# Reviewing changes to a minibinder for a bacterial ribosome-associated protein

The target is a bacterial ribosome-associated protein, or possibly one domain of it.

Target sequence: METGTTKNIEINAEPIALYQILKFEALVSSGGEAKAAIDDGRVLVNGEVETRRRKKIMSGDIVEFEGERFNVVLK

Starting binder, 77 residues: NEEEEEGESGRRLRKRRRFHRIMSDIMREYQSRVPRRILRRIYRRYSRYLRENVDRLSDDEIEAVLDLMVRELRRLQ

In silico complex, binder last:
């Protein structure tokens, strides 16, 4: 079983809006669901709950959703 | 800037930010001890319960629910 590993999310360009990461990486099923998740406080960026839907995300940032952590890397 | 008196919506958001922050810390503690699928399932269940009941739970009751989450995880490691 796999435990304790931070996964990578590869992005094509930076900055990218937080809700777009959730949508494009299929962590949620729609943009509406991405925005709701952020509004609800279910998403963290670099260890802090982030409620700004369009928070600019850069390579090196850690996005966390539903207890899963993702390291953002630029292709 | 100091937080002003909040409406019900703002108080709800502040509570949700707090318990999800604590849940993130719990998940981090158990990520190497509990299988990922099980850990995620438990997270979703407690997150949903807390979100659906945020208005009627006191801070002490929220902490009690988070303690239940930790006890459940301890049984699985």
């Amino acid at each position: 079983m796999e435990t304790g590993t931070t996964k990578n999310i590869e992005i094509n360009a930076e900055p990218i809006a937080l809700y777009q990461i959730l949508k494009f990486e299929a962590l949620v099923s729609s943009g509406g669901e991405a925005k709701a998740a952020i509004d609800d406080g279910r998403v963290l960026v670099n260890g802090e709950v982030e409620t700004r839907r369009r928070k600019k995300i850069m390579s090196g940032d850690i996005v966390e959703f539903e207890g899963e952590r993702f390291n953002v890397v630029l292709k | 800037n100091e937080e002003e008196e909040e409406g019900e919506s703002g108080r709800r958001l502040r509570k949700r930010r707090r318990f999800h922050r604590i849940m993130s810390d719990i998940m981090r503690e158990y990520q190497s001890r509990v299988p990922r699928r099980i850990l995620r399932r438990i997270y979703r269940r407690y997150s949903r319960y807390l979100r659906e009941n945020v208005d009627r739970l006191s801070d002490d009751e929220i902490e009690a629910v988070l303690d239940l989450m930790v006890r459940e995880l301890r049984r699985l490691q």

Every structure and outcome here is a computed prediction, with no laboratory measurement behind it.

## Round 1: Arg17 to Ile and His20 to Tyr

In the binder's first helix, Arg17 rests against the target's Val49, while His20 lies on target Gly41 and Arg42 and hydrogen-bonds to the Gly41 backbone. With Ile and Tyr in their places, the modelled interaction gets stronger, and this becomes the working design.

Ile17 still meets Val49, and Tyr20 covers Gly41 and Arg42 without the hydrogen bond. Binder Arg16 replaces Arg51 in packing against target Asp40, and binder Tyr43 reaches target Gly67. Hydrophobic Ile plausibly suits valine, and Tyr offers a broader ring, but neither change can be credited separately.

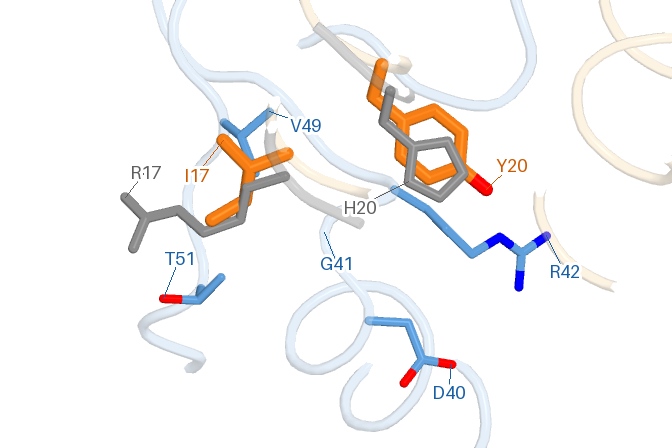
His20 to Tyr and Arg17 to Ile, with old side chains in gray, new ones in orange, and target Asp40, Gly41, Arg42, Val49 and Thr51 in blue. Each close-up shows one of several predicted models, with close polar atoms joined by dashes; only those that persist from model to model count as bonds in the text.

## Round 2: Arg51 to Asn

Arg51, in the binder's second helix, sits near the target's Arg42, another positive charge. Changing it to Asn leaves the modelled interaction about the same, so the working design keeps Arg. Asn51 holds no lasting contact with the target, and the repulsion it removes probably costs little.

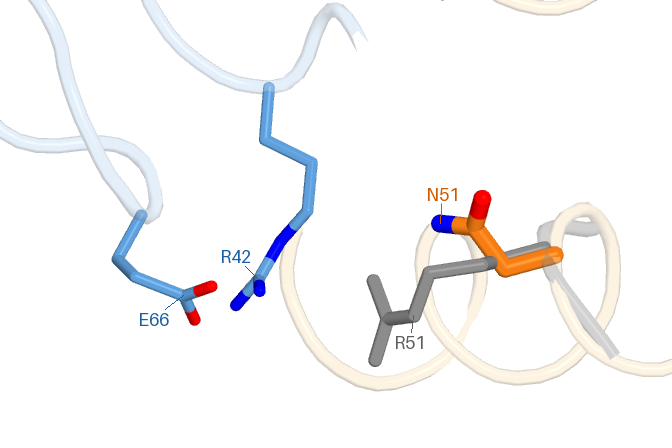
Arg51 to Asn, with target Arg42 and Glu66.

## Round 3: Leu13 to Phe and Tyr20 to Ile

Leu13, in the binder's first helix, grazes target Asp39, Asp40, Gly41 and Thr51, and Tyr20 covers Gly41 and Arg42. The modelled interaction gets much weaker, and both changes are dropped. The binder can no longer be placed reliably. Added bulk at 13, the missing ring at 20, or both could be responsible.

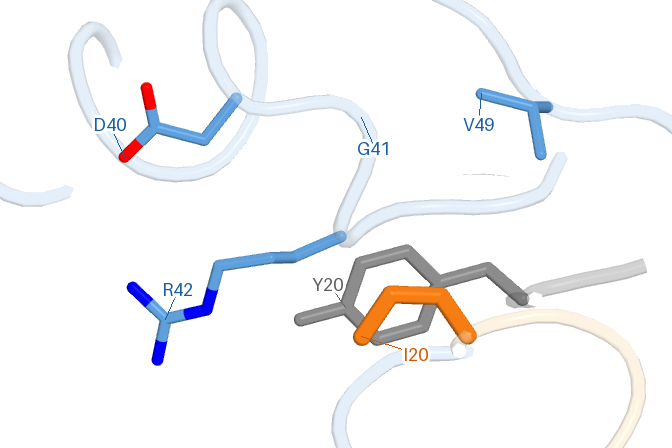
Tyr20 to Ile, with target Asp40, Gly41, Arg42 and Val49.

## Round 4: Tyr20 to Arg

Here only the binder's ring over target Gly41 and Arg42 is replaced. The result is a far weaker modelled interaction, and Tyr stays. No dependable arrangement of the complex emerges. A flexible cation seems a poor substitute for a flat ring, especially beside the positive Arg42.

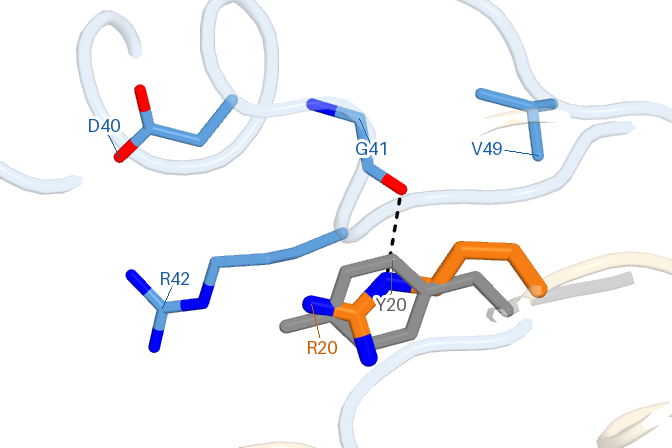
Tyr20 to Arg, with target Asp40, Gly41, Arg42 and Val49.

## Round 5: Arg28 to Pro and Arg44 to Val

Binder Arg28, in the first helix, forms a salt bridge with target Glu64 and lies near the like-charged target Arg69. Arg44, in the second helix, forms one with target Glu66. Together the changes weaken the modelled interaction, and neither is kept.

The binder's position becomes uncertain. Neither replacement can pair with a glutamate, and proline tends to disrupt helices, though the share due to each change is unknown.

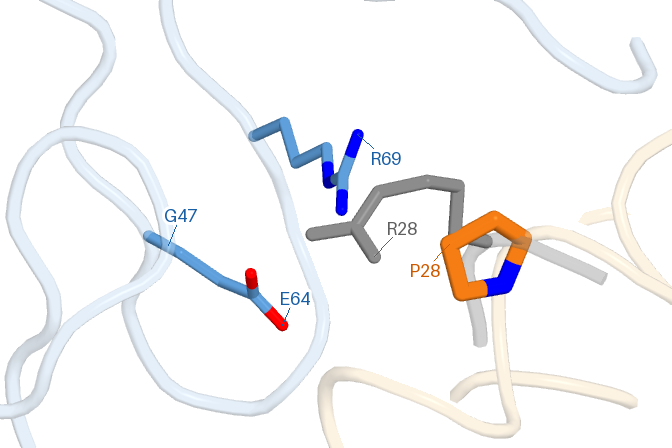
Arg28 to Pro, with target Gly47, Glu64 and Arg69.

## Round 6: Tyr43 to Phe

Tyr43, in the binder's second helix, lies against the target loop at Glu66 and Gly67. With Phe, the modelled interaction gets weaker, so Tyr remains. The prediction settles on no clear placement. Only a hydroxyl is removed, which suggests that it matters beside this polar loop, although Tyr43 shows no hydrogen bond to the target that would explain why.

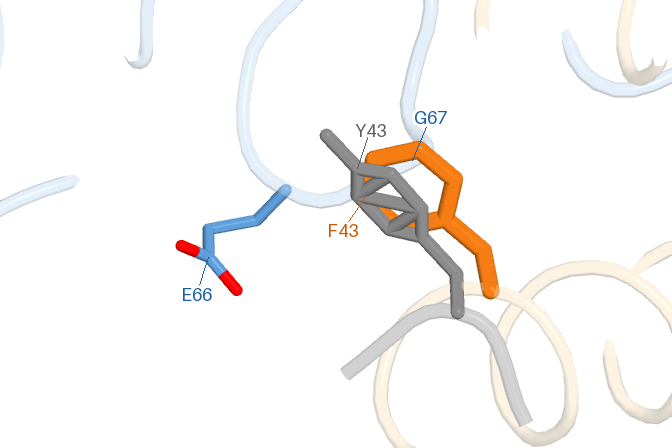
Tyr43 to Phe, with target Glu66 and Gly67.

## Round 7: Tyr20 to Ile and Arg28 to Trp

These changes replace the binder's ring on target Gly41 and Arg42 and its salt bridge to target Glu64. The modelled interaction comes out weaker, and the working design stands.

Ile20 meets target Leu44 and Val49 instead. Trp28 hydrogen-bonds to Glu64 and lies against it and target Arg69. Farther away, backbone hydrogen bonds vanish between binder Gln31 and target Gly4, and between binder Arg36 and target Glu2. The binder may have shifted, gaining local packing while loosening its hold on the target's N-terminus, but neither change is isolated.

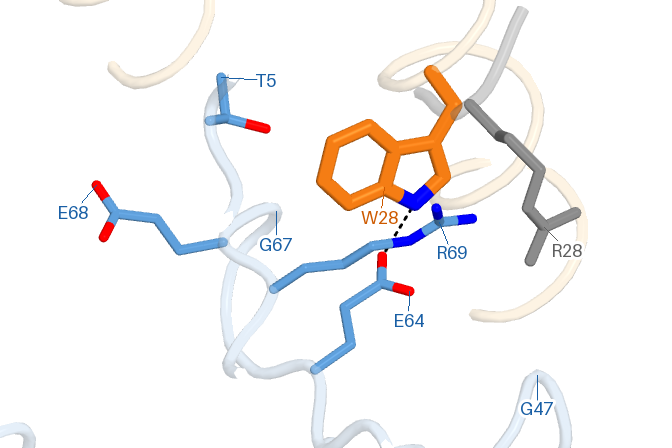
Arg28 to Trp, with target Thr5, Gly47, Glu64, Gly67, Glu68 and Arg69.

## Round 8: Val34 to Phe

Val34, in the loop between the binder's first two helices, only brushes target Glu2 and Thr3. Phe makes no appreciable difference to the modelled interaction and is not adopted. It skims target Thr3 and Gly4 just as lightly, suggesting that this edge offers no pocket for a larger side chain.

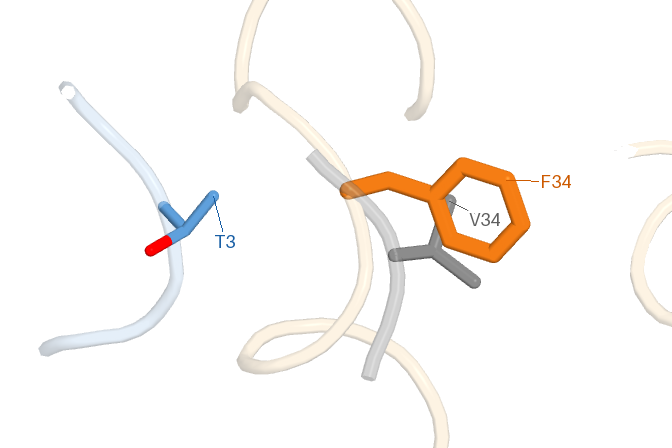
Val34 to Phe, with target Thr3.

## Round 9: Tyr20 to Phe

Binder Tyr20, on target Gly41 and Arg42, keeps its ring and gives up its hydroxyl. This weakens the modelled interaction, so Tyr is retained. Where the binder sits becomes unclear. A ring alone appears insufficient, and the polar tip may suit the surroundings of Arg42, though the contacts reveal no specific partner for it.

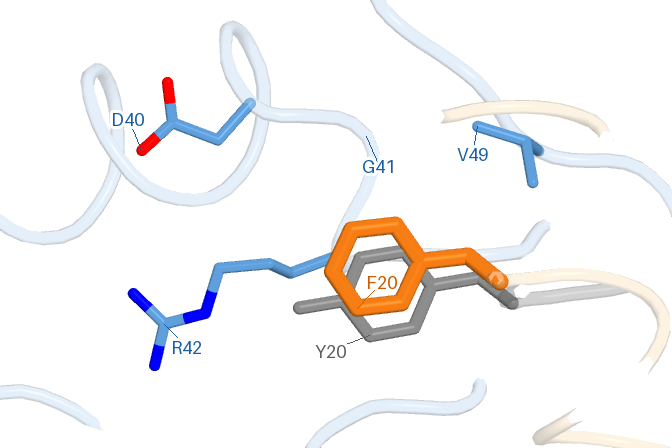
Tyr20 to Phe, with target Asp40, Gly41, Arg42 and Val49.

## Round 10: Ile17 to His

Binder Ile17 sits against the target's Val49. With His there, the modelled interaction is weaker, and the change is discarded. No trustworthy model of the complex results. A polar ring probably matches valine's small hydrophobic surface less well than an aliphatic side chain does.

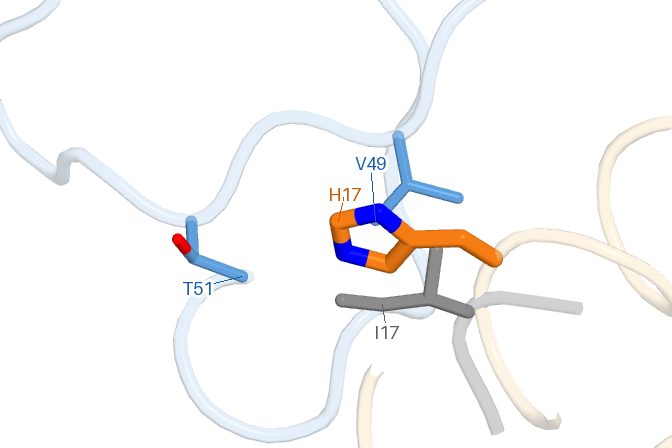
Ile17 to His, with target Val49 and Thr51.

## Round 11: Arg44 to Tyr

The binder's Arg44 pairs its charge with target Glu66. A weaker modelled interaction follows the change to Tyr, so Arg stays. Tyr44 makes only glancing contact with Glu66. Because this change stands alone, it supports the idea that the glutamate is best met by a long, positive side chain.

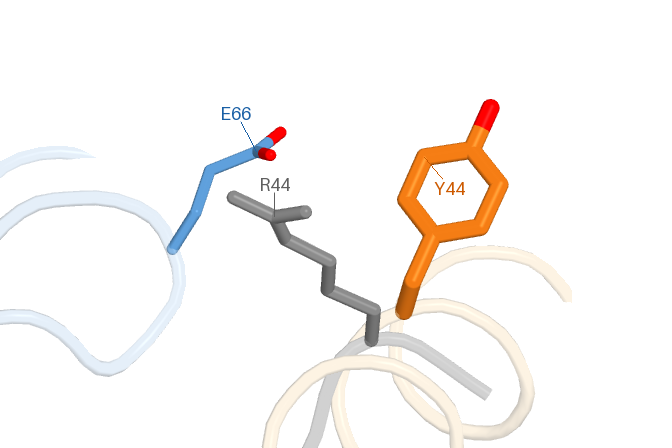
Arg44 to Tyr, with target Glu66.

## Round 12: Leu13 to Arg

Binder Leu13 makes light contact with target Asp39, Asp40, Gly41 and Thr51. The modelled interaction gets weaker with Arg, and Leu is kept. Arg13 nevertheless lies against Thr51 and hydrogen-bonds to it. These contacts do not explain the decline, and they show that an added hydrogen bond need not improve a design.

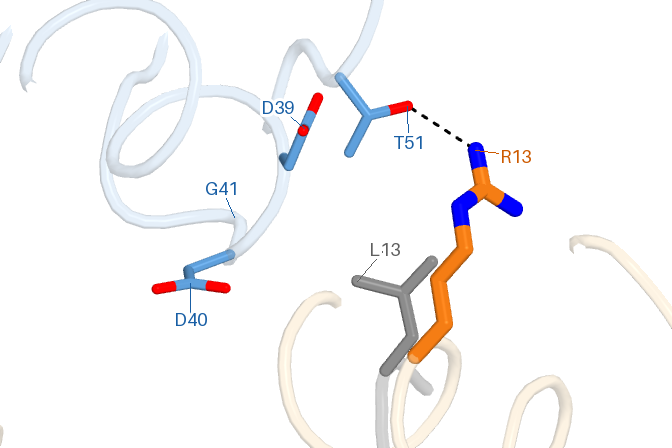
Leu13 to Arg, with target Asp39, Asp40, Gly41 and Thr51.

## Round 13: Arg16 to Phe

Arg16, in the binder's first helix, engages target Asp40 through packing, a salt bridge and a hydrogen bond to its backbone. Phe makes the modelled interaction much weaker and is set aside. The binder has no well-defined placement. A rigid hydrophobic ring may fit badly beside the aspartate, so the result need not mean that the salt bridge is essential.

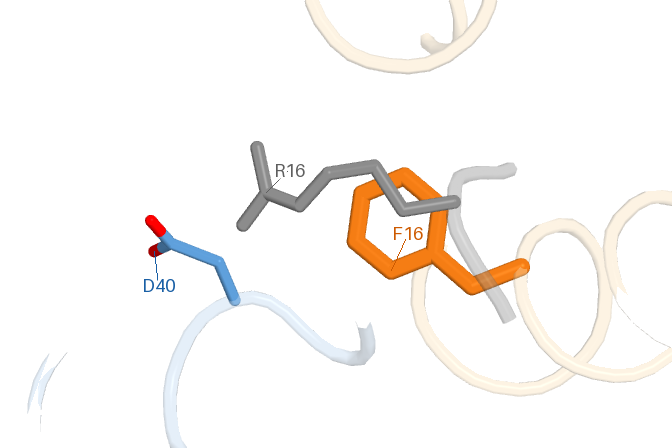
Arg16 to Phe, with target Asp40.

## Round 14: Arg40 to Asn and Arg44 to Tyr

In the binder's second helix, Arg40 lies against target Glu68 and forms a salt bridge with it, while Arg44 pairs with target Glu66. Replacing both leaves the modelled interaction far weaker, and both arginines remain.

The model cannot dock the binder with any certainty. The decline exceeds that from Tyr44 alone in round 11, suggesting that Arg40 also helps hold this acidic stretch, at least once Arg44 is gone.

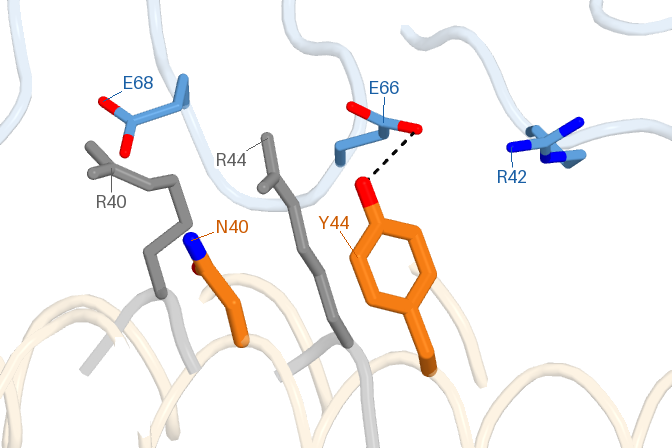
Arg40 to Asn and Arg44 to Tyr, with target Arg42, Glu66 and Glu68.

## Round 15: Ile17 to Trp

The binder's Ile17, resting on target Val49, gives way to the largest side chain. The modelled interaction weakens sharply, and Ile stays. No reliable complex is predicted. Together with the His result, this suggests that the site accommodates rigid rings poorly and that extra hydrophobic area does not make up for the wrong shape.

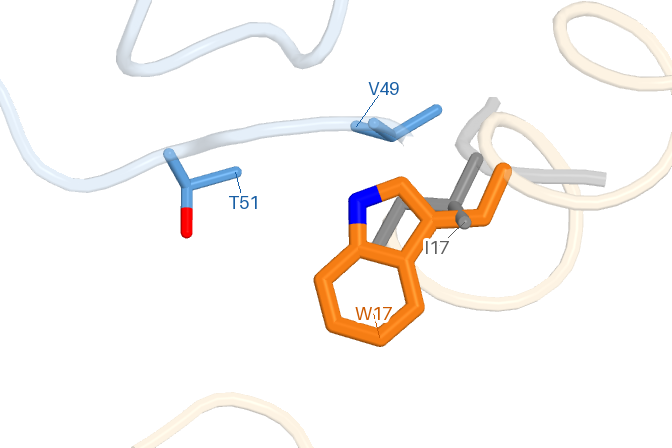
Ile17 to Trp, with target Val49 and Thr51.

## Round 16: Arg21 to Gln

Arg21, in the binder's first helix, forms a salt bridge with target Glu48. With Gln, the modelled interaction gets stronger, and the change joins the working design.

Gln21 hydrogen-bonds to the backbone of target Gly47 and Val49, on either side of the former partner. Binder Arg44 also gains a hydrogen bond to the backbone of target Glu66. A shorter amide gripping main-chain atoms may locate the helix more precisely than a pairing of two flexible, charged side chains.

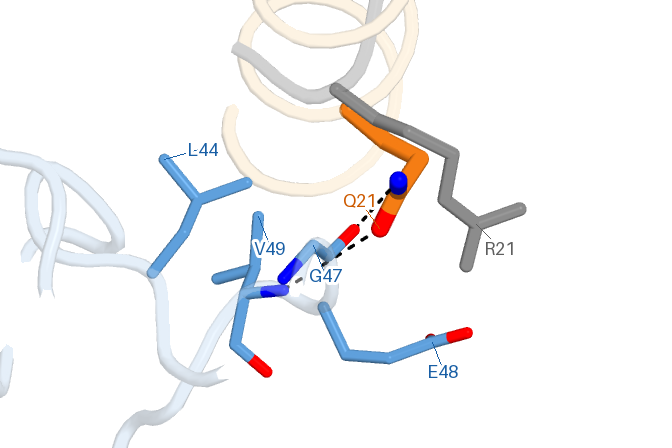
Arg21 to Gln, with target Leu44, Gly47, Glu48 and Val49.

## Round 17: Arg16 to Ser

In the working design, now carrying Gln21, binder Arg16 still has its packing, salt bridge and hydrogen bond with target Asp40. Ser strengthens the modelled interaction and is carried forward.

Ser16 scarcely reaches Asp40, so new contacts at this position do not account for the gain. Given the Phe result, a small polar residue may simply let the helix settle without crowding. The salt bridge appears dispensable in this design.

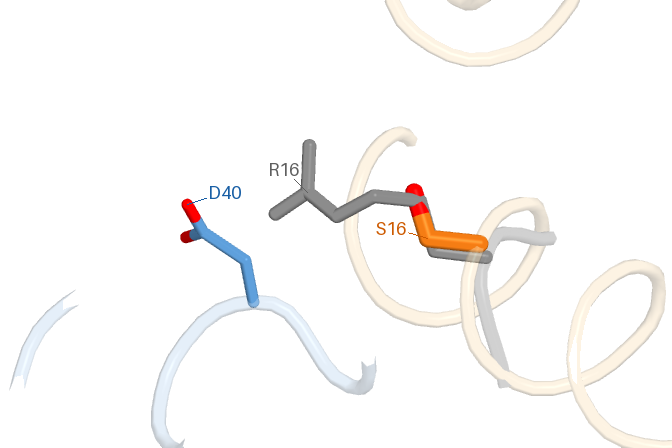
Arg16 to Ser, with target Asp40.

## The final design

The best design overall carries Arg16 to Ser, Arg17 to Ile, His20 to Tyr and Arg21 to Gln, all in the first helix. Its modelled interaction is much stronger than the starting binder's, and its interface is predicted with confidence.

Final sequence: NEEEEEGESGRRLRKSIRFYQIMSDIMREYQSRVPRRILRRIYRRYSRYLRENVDRLSDDEIEAVLDLMVRELRRLQ

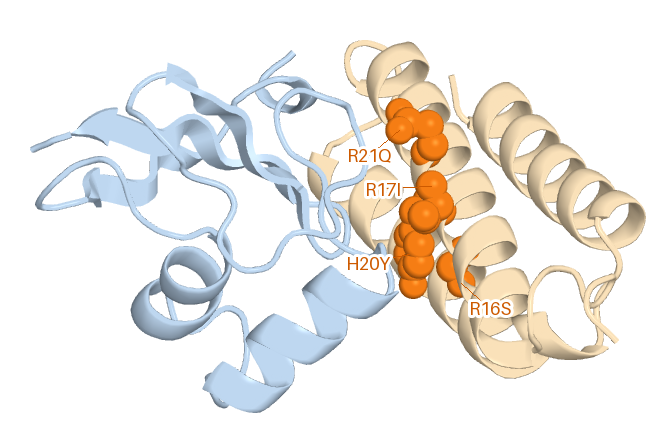
The whole final complex, with the target in pale blue, the binder in pale orange and the side chains that differ from the start as orange spheres.

## What this target wants from a binder

Along the binder's first helix, the predictions favor a compact aliphatic residue at 17 against target Val49, Tyr at 20 over target Gly41 and Arg42, and Gln at 21 for the target's backbone at Gly47 and Val49. Near target Asp40, they favor small, polar Ser at 16 and Leu at 13. Binder Ser24 meets target Leu44 and Glu64, Met27 meets target Gly67, and Gln31 hydrogen-bonds to target Arg69, though none of these is varied.

On the second helix, the predictions favor positive charge facing the target's acidic stretch, with Arg44 at Glu66 and Arg40 at Glu68, where the untested Arg36 also pairs. They prefer Tyr to Phe at 43, against target Glu66 and Gly67. Binder positions 34 and 51 look tolerant, on one substitution each.

The predictions argue against aromatic rings at binder positions 16 and 17, Arg at 13 or 20, removing either tyrosine's hydroxyl, and giving up the charge at 44. Arg28 is replaced only alongside other changes, so its role remains open. Salt bridges are best judged individually: the predictions favor keeping the one to target Glu66, while those to target Asp40 and Glu48 can be given up for shorter polar side chains.